The target is a DksA C4-type domain-containing protein.

Target sequence: MMSELEQLKEDICMKSFGRSRNLALAAGQCVKCGTYDLDFRDEPSQREYKLTVWCQSCQDDFFGLGSDGEIAWEEDED

Starting nanobody, with residues numbered sequentially along the chain: QVQLVESGGGSVQPGESLRLSCQASGRISSINLVAWYRQAPGKQRELVARINKGGKPLYGDSAWGRFTISRDNTRNTVYLQMTSLNVEDTAVYYCNGTIVVPGITDSVEEYWGRGTQVTVSS

Modelled complex:
């Protein structure tokens, strides 16, 4: 039996991304973009996947990080 | 309907290495996740490592940096290479497979091997 919190996470993922969170975990994929390419740069990112079910790229996009894991600076407008 | 058979367990001394094998009765590349779990007496079963369809690993805390999971589709086998073993690694190691079965409502099937004993003692 899924808890109320876990059901909410499932509902949000279905509405936001069109993909079941629970099935994405069972398939070993990103719930947001659907990739199986789950390379994580470090152990905290691997733990974040257990919570959000997002690949490294989707985590980086959400946290405003570049591919090296550092804050992505916007270029100055001319 | 998937059978998983572990092998490669045994007794070793601290600091030594072992390679465990998990062979599947069906095509191992068709299994969504293949994982190694372990359970020591009186402890909860814990994830050691898993590998997905894309060949990408995920490691438990106890395995990070010491163990490597890999898949060989031509041999229909998933391996767990364990290095720098210590007495806390003594456990029964289980192979686990997870398949997402498509249907009107998708479902998840889970399969377990019988386990292989790993003993690390001086």
């Amino acid at each position: 039996m899924m808890s109320e919190l876990e059901q909410l996470k499932e509902d949000i993922c279905m509405k936001s991304f069109g993909r079941s969170r629970n099935l994405a975990l069972a398939a070993g994929q990103c719930v947001k973009c659907g990739t199986y390419d789950l390379d994580f740069r470090d152990e905290p990112s691997q733990r974040e996947y257990k919570l959000t079910v997002w690949c490294q790229s989707c985590q980086d996009d959400f946290f405003g990080l570049g591919s090296d894991g550092e804050i992505a600076w916007e270029e100055d407008e001319d | 309907q998937v059978q998983l058979v572990e092998s490669g367990g045994g007794s070793v001394q601290p600091g030594e290495s072992l390679r465990l094998s998990c062979q599947a009765s069906g095509r191992i590349s068709s299994i969504n996740l293949v994982a190694w779990y372990r359970q020591a007496p009186g402890k909860q079963r814990e994830l050691v490592a898993r590998i997905n369809k894309g060949g990408k690993p995920l490691y438990g805390d106890s395995a990070w940096g010491r163990f490597t999971i890999s898949r060989d589709n031509t041999r229909n086998t998933v391996y767990l290479q364990m290095t720098s073993l210590n007495v806390e690694d003594t456990a029964v190691y289980y192979c686990n497979g997870t398949i997402v079965v498509p249907g009107i409502t998708d479902s998840v099937e889970e399969y377990w091997g019988r386990g292989t004993q790993v003993t690390v003692s001086s």

All structures here are computed rather than measured, and each effect comes from comparing predicted interfaces.

## Step 1: Arg50

Lysine is tried in place of the binder's Arg50, a CDR2 residue that only grazes the target's Leu25, Gly28, Leu38 and Tyr49. The change is predicted to be neutral, and the starting design remains the current lead. Lysine finds no lasting contact, and the binder's Leu33 slips off the target's Ala27 and Gly28. These marginal contacts apparently count for little here.

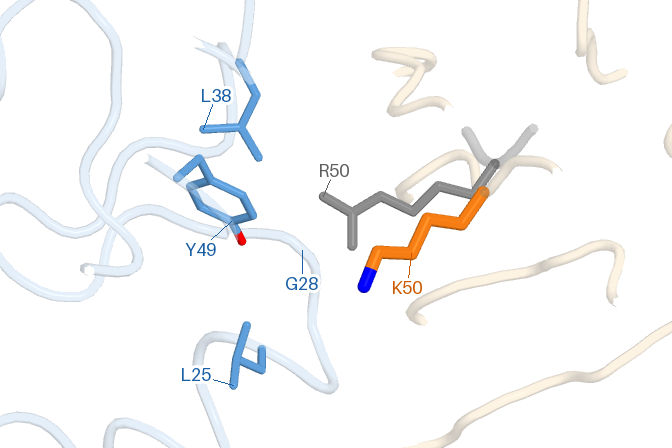
Lysine (orange) in place of Arg50 (gray), with target residues Leu25, Gly28, Leu38 and Tyr49 (blue). The close-ups each come from a single predicted structure, whose polar contacts are dashed; the text counts only contacts that most of the models share.

## Step 2: Leu58

Tyrosine goes in place of the binder's Leu58, which lies in CDR2 against the target's Gln46, Tyr49 and Lys50. The variant ranks far lower and is dropped. No reliable binding arrangement emerges, perhaps because a rigid aromatic ring cannot fit where leucine nestles against the helix.

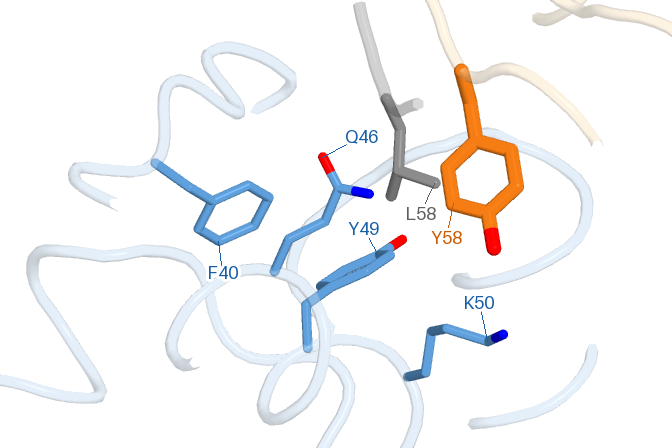
Tyrosine in place of Leu58, with target Phe40, Gln46, Tyr49 and Lys50.

## Step 3: Asn52, Lys56 and Pro57

CDR2 receives histidine in place of both Asn52 and Lys56, and tryptophan in place of Pro57. Asn52 hydrogen-bonds to the backbone of the target's Gly28 and Tyr36. Lys56 lies along target residues Asp37 to Asp39, forming salt bridges with both aspartates, while Pro57 brushes the target's Leu38 and Gln46.

The combination is predicted to be strongly deleterious and is discarded. The binder can no longer be placed with confidence. Histidine is shorter than lysine and mostly uncharged, so lost salt bridges are a plausible cause, though any of the changes could be responsible.

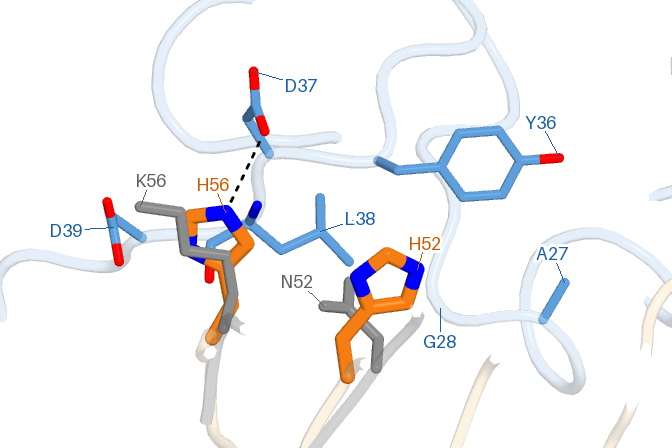
Histidine in place of Asn52 and Lys56, with target Gly28, Tyr36, Asp37 and Asp39.

## Step 4: Asn52, Lys56 and Asp106

The binder takes threonine in place of Asn52, asparagine in place of Lys56 and phenylalanine in place of Asp106. The first two hold the target's loops as just described, and Asp106, in CDR3, rests on the target's Leu23. This design ranks far below the current lead and is set aside. Its position on the target is uncertain. Suspicion again falls on the polar contacts of CDR2, without singling out one change.

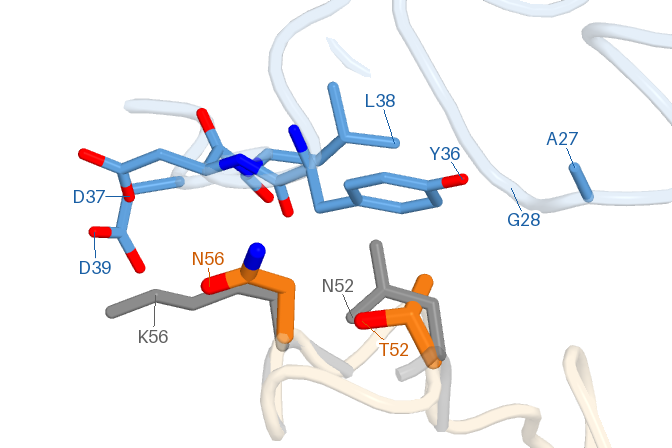
Threonine in place of Asn52 and asparagine in place of Lys56, overlaid on the earlier pose, with target Gly28, Tyr36, Asp37 and Asp39.

## Step 5: Tyr59

Phenylalanine is put in place of the binder's Tyr59, a CDR2 residue whose backbone hydrogen-bonds to the target's Gln46. The change is predicted to be beneficial, and this design becomes the current lead. The backbone now bonds to the target's Lys50 as well. Since only a hydroxyl is removed, the effect is probably indirect, with the main chain settling better against the helix.

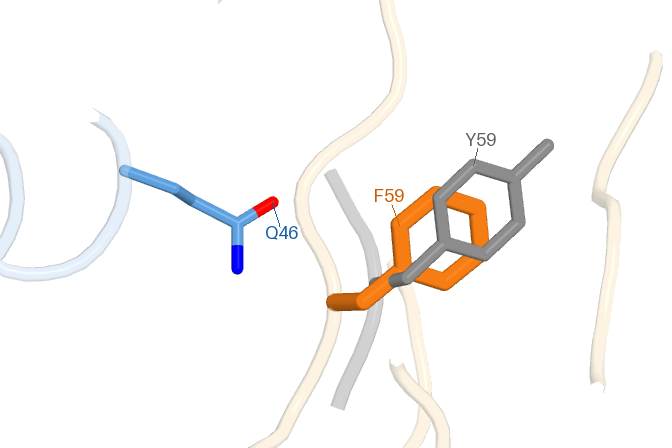
Phenylalanine in place of Tyr59, with target Gln46.

## Step 6: Leu33, Leu58 and Phe59

This step puts valine in place of Leu33, isoleucine in place of Leu58 and leucine in place of Phe59. Leu33, in CDR1, covers the target's Ala26, Ala27 and Gly28, while the other two meet the helix bearing Gln46. The variant ranks lower and is not kept.

Val33 touches only Ala27, and Ile58 trades the target's Lys50 for Phe40. Leu59 preserves the backbone bonds, and the binder's Arg50 gains a hydrogen bond to the backbone of the target's Leu25. Altered packing may outweigh that gain, but the effects cannot be separated.

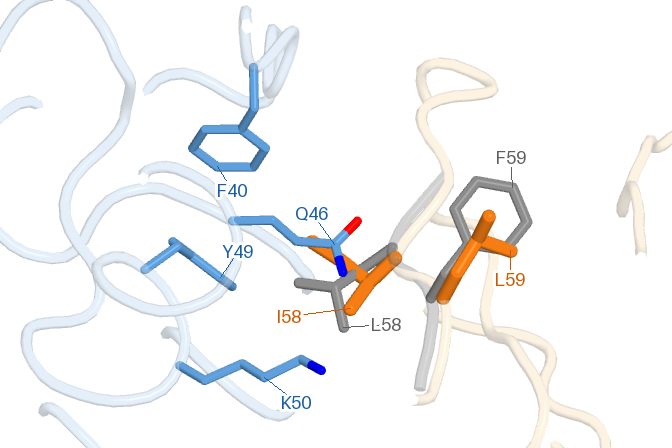
Isoleucine in place of Leu58 and leucine in place of Phe59, with target Phe40, Gln46, Tyr49 and Lys50.

## Step 7: Pro102

In CDR3, tyrosine goes in place of Pro102, which has no persistent contact with the target. The design ranks higher and takes over as the current lead. Tyr102 reaches the target's Leu23, and covering that hydrophobic side chain with a broad ring likely explains the gain.

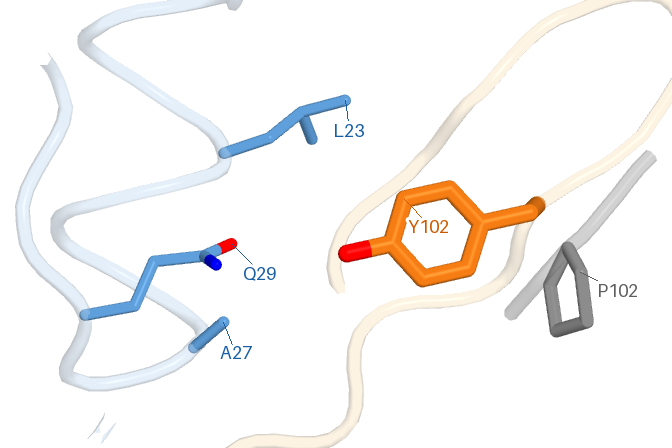
Tyrosine in place of Pro102, with target Leu23, Ala27 and Gln29.

## Step 8: Val100

Methionine is tried in place of Val100, a CDR3 residue seated on the target's Ala26 and Ala27. The predicted effect is strongly deleterious, so valine stays. Methionine keeps Ala27 and reaches Leu23 but leaves Ala26. In the binder's CDR1, Asn32 and Leu33 lose Ala27, and Leu33 also loses Gly28. Alanines allow a close approach, and the longer side chain may prop the surfaces apart.

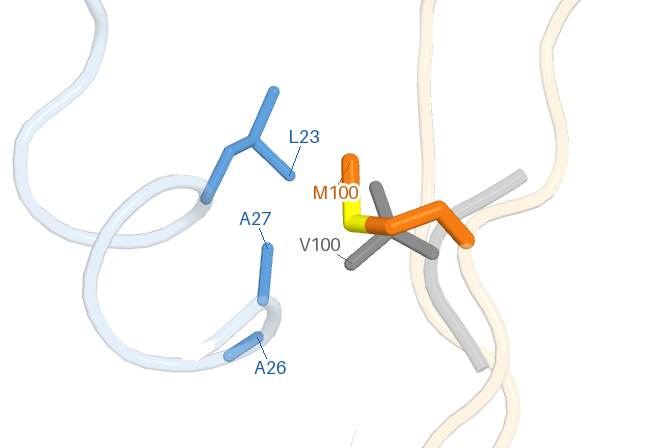
Methionine in place of Val100, with target Leu23, Ala26 and Ala27.

## Step 9: Pro57, Thr98 and Tyr102

The binder receives arginine in place of Pro57, valine in place of Thr98 and phenylalanine in place of Tyr102. Pro57 skims the target's Leu38 and Gln46, while in CDR3 Thr98 meets the target's Ala26 and Tyr102 its Leu23. The variant ranks much lower and is abandoned. It yields no dependable complex to inspect. Removing proline could loosen CDR2, but that is conjecture.

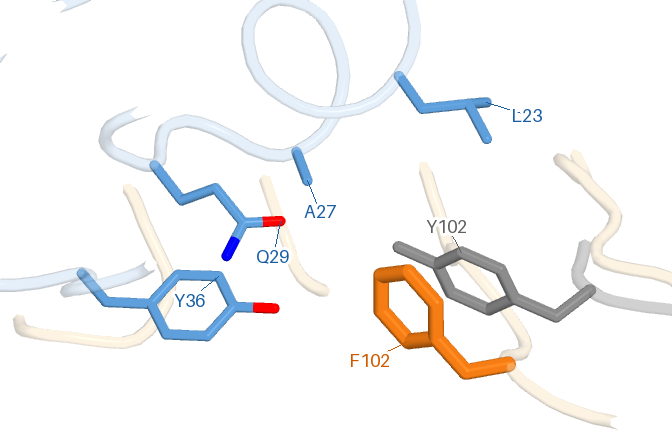
Phenylalanine in place of Tyr102, with target Leu23, Ala27, Gln29 and Tyr36.

## Step 10: Leu33

Threonine goes in place of the binder's Leu33, which spans target residues Ala26 to Gly28. This change is predicted to be beneficial and joins the current lead. Thr33 packs only against Ala27, while the binder's Arg50 gains a hydrogen bond to the backbone of the target's Leu25. Valine came with the same shift in step 6, suggesting that a shorter side chain makes room for the arginine. That design may have been held back by its other changes, or by valine's lack of a hydroxyl.

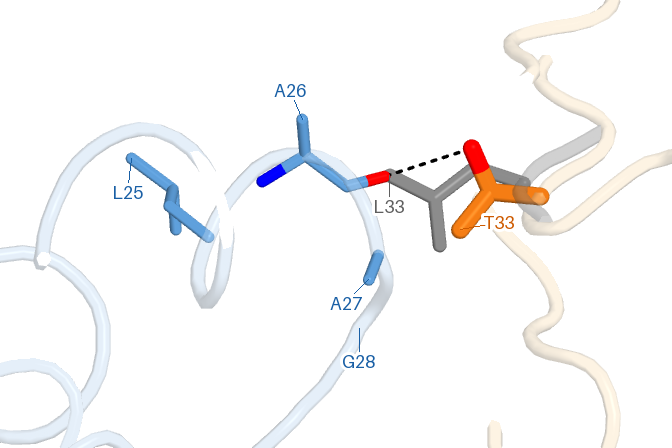
Threonine in place of Leu33, with target Leu25, Ala26, Ala27 and Gly28.

## Step 11: Arg50

Serine is tried in place of the binder's Arg50, which now hydrogen-bonds to the target's Tyr49 and Leu25 backbone. The design ranks lower, and arginine is retained. Serine makes no stable contact, and the binder's Thr33 loses the target's Ala27. The binder's Leu58 shifts from the target's Lys50 toward Phe40, and framework residue Asp61 loses a salt bridge to that lysine. Arginine probably matters more than in step 1 because it now has bonds to lose, though serine also gives up the length and charge that lysine kept.

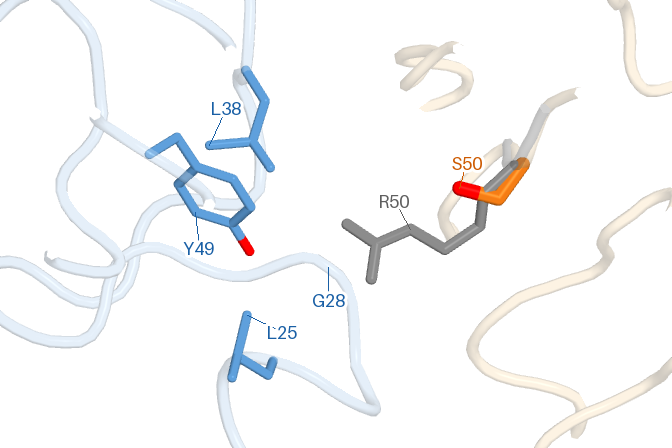
Serine in place of Arg50, with target Leu25, Gly28, Leu38 and Tyr49.

## Step 12: Thr98

Valine goes in place of the binder's Thr98, by now only lightly touching the target's Ala26. The prediction is neutral, leaving the current lead unchanged. Val98 settles on Ala26 as the binder's Val108 leaves it, an apparently even exchange. This makes valine a less likely cause of the drop in step 9.

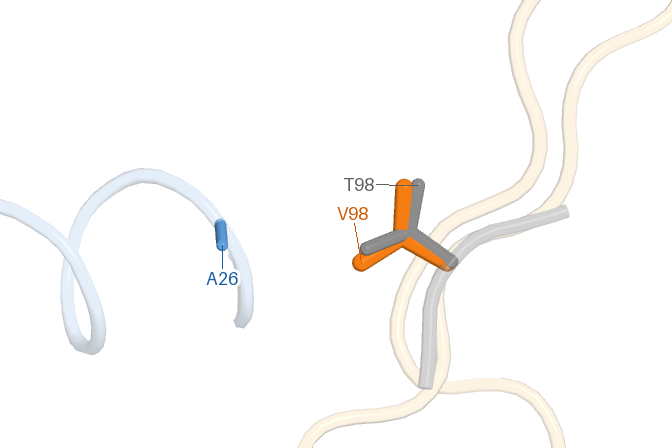
Valine in place of Thr98, with target Ala26.

## Step 13: Asn32, Lys56 and Phe59

The binder takes arginine in place of Asn32, leucine in place of Lys56 and isoleucine in place of Phe59. Asn32 touches the target's Ala27, Lys56 pairs with its Asp37 and Asp39, and the Phe59 backbone bonds to its Gln46 and Lys50. Together the changes are predicted to be strongly deleterious, and none is kept. No trustworthy docking results. Leucine cannot offset the charge of the aspartates, a plausible cause, though the other changes may contribute.

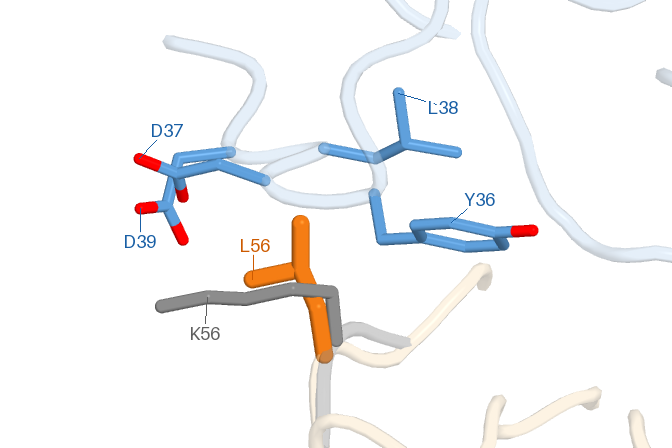
Leucine in place of Lys56, overlaid on the earlier pose, with target Tyr36, Asp37, Leu38 and Asp39.

## Step 14: Asp106

Asparagine is put in place of the binder's Asp106, which leans on the target's Leu23. The variant ranks about level with the current lead and is not adopted. Asn106 keeps the contact, suggesting that charge matters little against this nonpolar neighbor.

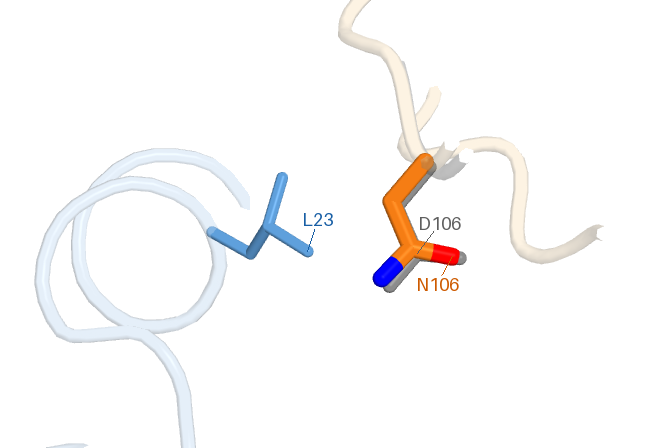
Asparagine in place of Asp106, with target Leu23.

## Step 15: Phe59

Alanine is tried in place of the binder's Phe59, whose backbone bonds to the target's Gln46 and Lys50. The design ranks far lower, so phenylalanine remains. Both bonds disappear, leaving a faint touch on Gln46, and the binder's Tyr102 comes off the target's Leu23. Tyrosine, phenylalanine and leucine all supported backbone bonding here, so a bulky side chain probably holds the main chain in position.

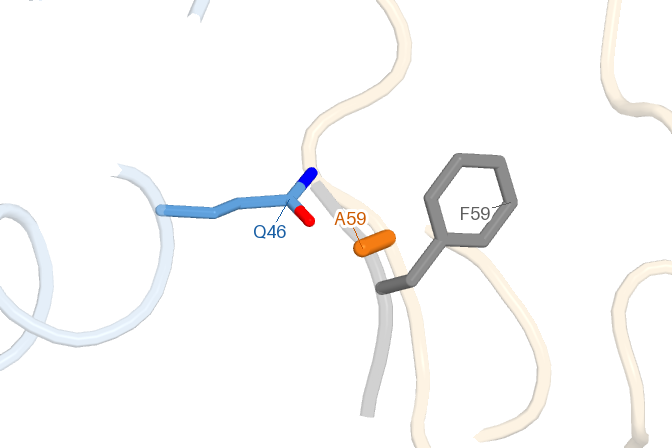
Alanine in place of Phe59, with target Gln46.

## Step 16: Asn32, Gly54 and Asp106

This step places aspartate in place of Asn32, valine in place of Gly54 and asparagine in place of Asp106. Asn32 and Asp106 touch the target's Ala27 and Leu23 respectively, while Gly54, in CDR2, has no regular partner. The combination is predicted to be beneficial and becomes the current lead.

Asp32 and Asn106 keep the old contacts, and Val54 now rests against the ring of the target's Tyr36. Asn106 alone was neutral, so the gain probably involves the other changes. The added hydrophobic packing is an appealing explanation, but Val54 is not tested separately from Asp32.

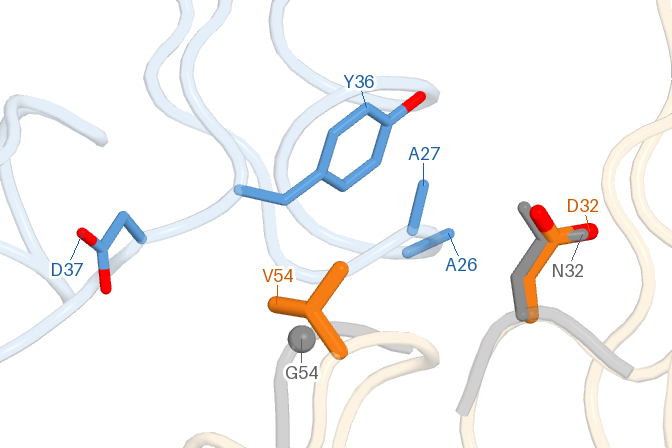
Aspartate in place of Asn32 and valine in place of Gly54, with target Ala26, Ala27, Tyr36 and Asp37.

## Step 17: Leu58

Glutamate goes in place of the binder's Leu58, which sits against the target's Gln46, Tyr49 and Lys50. A strongly deleterious effect is predicted, and leucine stays. The model finds no convincing complex, despite the nearby lysine as a possible charge partner. Together with the tyrosine result, this suggests a site that needs a nonpolar side chain of leucine's size.

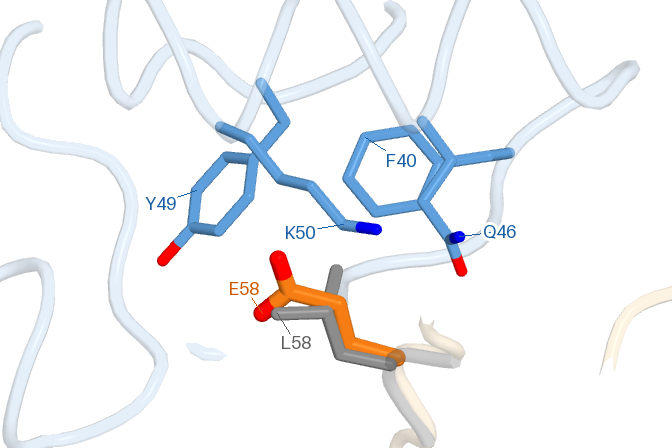
Glutamate in place of Leu58, overlaid on the earlier pose, with target Phe40, Gln46, Tyr49 and Lys50.

## Step 18: Ser107

Phenylalanine is tried in place of Ser107, a CDR3 residue that just brushes the target's Leu23. The ranking hardly moves, and serine is kept. The ring makes no consistent contact with the target, so its extra surface seems to go unused.

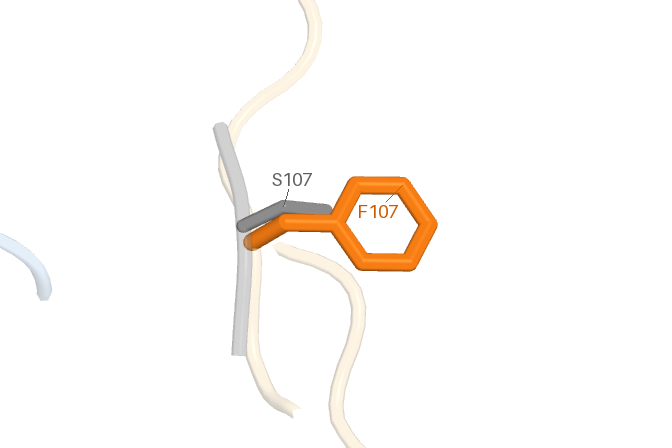
Phenylalanine in place of Ser107, with no target residue near enough to draw.

## Step 19: Thr98

Arginine goes in place of the binder's Thr98, at the fringe of the target's Ala26. The change is predicted to be neutral and is not carried forward. Arg98 lies against Ala26, and the binder's Arg50 gains a hydrogen bond to the target's Tyr49. The contacts do not explain why these additions bring no benefit.

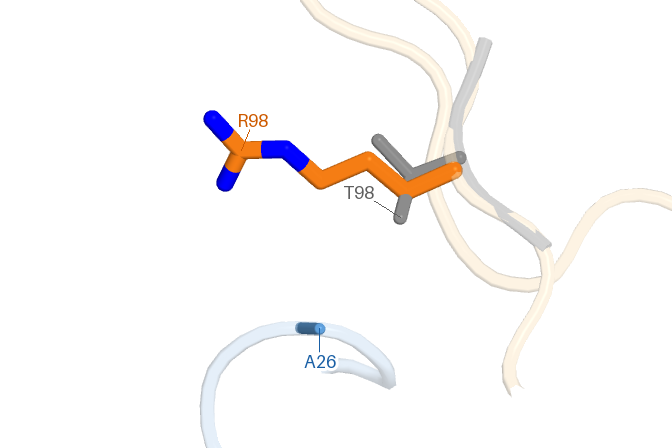
Arginine in place of Thr98, with target Ala26.

## What the predictions favor

The best design comes from step 16. It carries Asp32, Thr33, Val54, Phe59, Tyr102 and Asn106, and ranks far higher than the start, with a confidently predicted interface.

Final sequence: QVQLVESGGGSVQPGESLRLSCQASGRISSIDTVAWYRQAPGKQRELVARINKVGKPLFGDSAWGRFTISRDNTRNTVYLQMTSLNVEDTAVYYCNGTIVVYGITNSVEEYWGRGTQVTVSS

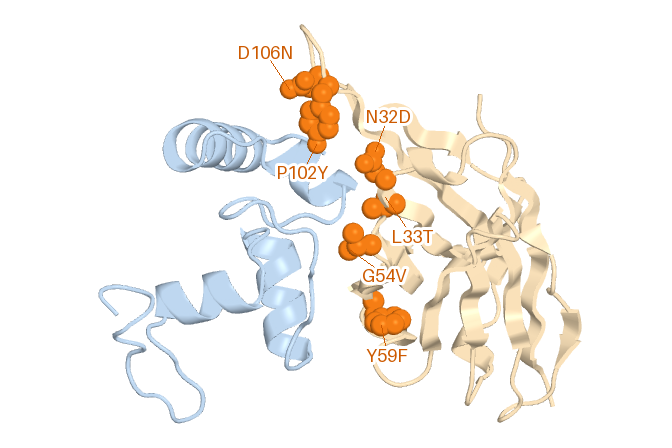
The final complex, with the target pale blue, the binder pale orange and side chains that differ from the start as orange spheres.

Over the target's Leu23 to Gly28, the predictions favor compact side chains near the alanines and a ring farther out. The binder's Val100 and Thr33 sit close, with Thr33 now hydrogen-bonding to the Ala26 backbone. Its Arg50 reaches the Leu25 backbone, and its Tyr102 covers Leu23.

At the target's Tyr36 to Asp39 loop, the favored binder offers Asn52 for backbone hydrogen bonds, Lys53 and Val54 against the tyrosine, and Lys56 for the aspartates. Every design lacking Lys56 ranks far lower, although each also carries other changes.

Along the target's Asp42 to Lys50, the predictions favor leucine at binder position 58 and phenylalanine at 59. Framework residues Trp64 and Asp61 add packing and a salt bridge, although neither is varied.

The changes to avoid are tyrosine or glutamate at binder position 58, alanine at 59, methionine at 100, serine at 50 and, more tentatively, loss of the positive charge at 56. Positions 98, 106 and 107 tolerate the single changes tried but gain nothing from them.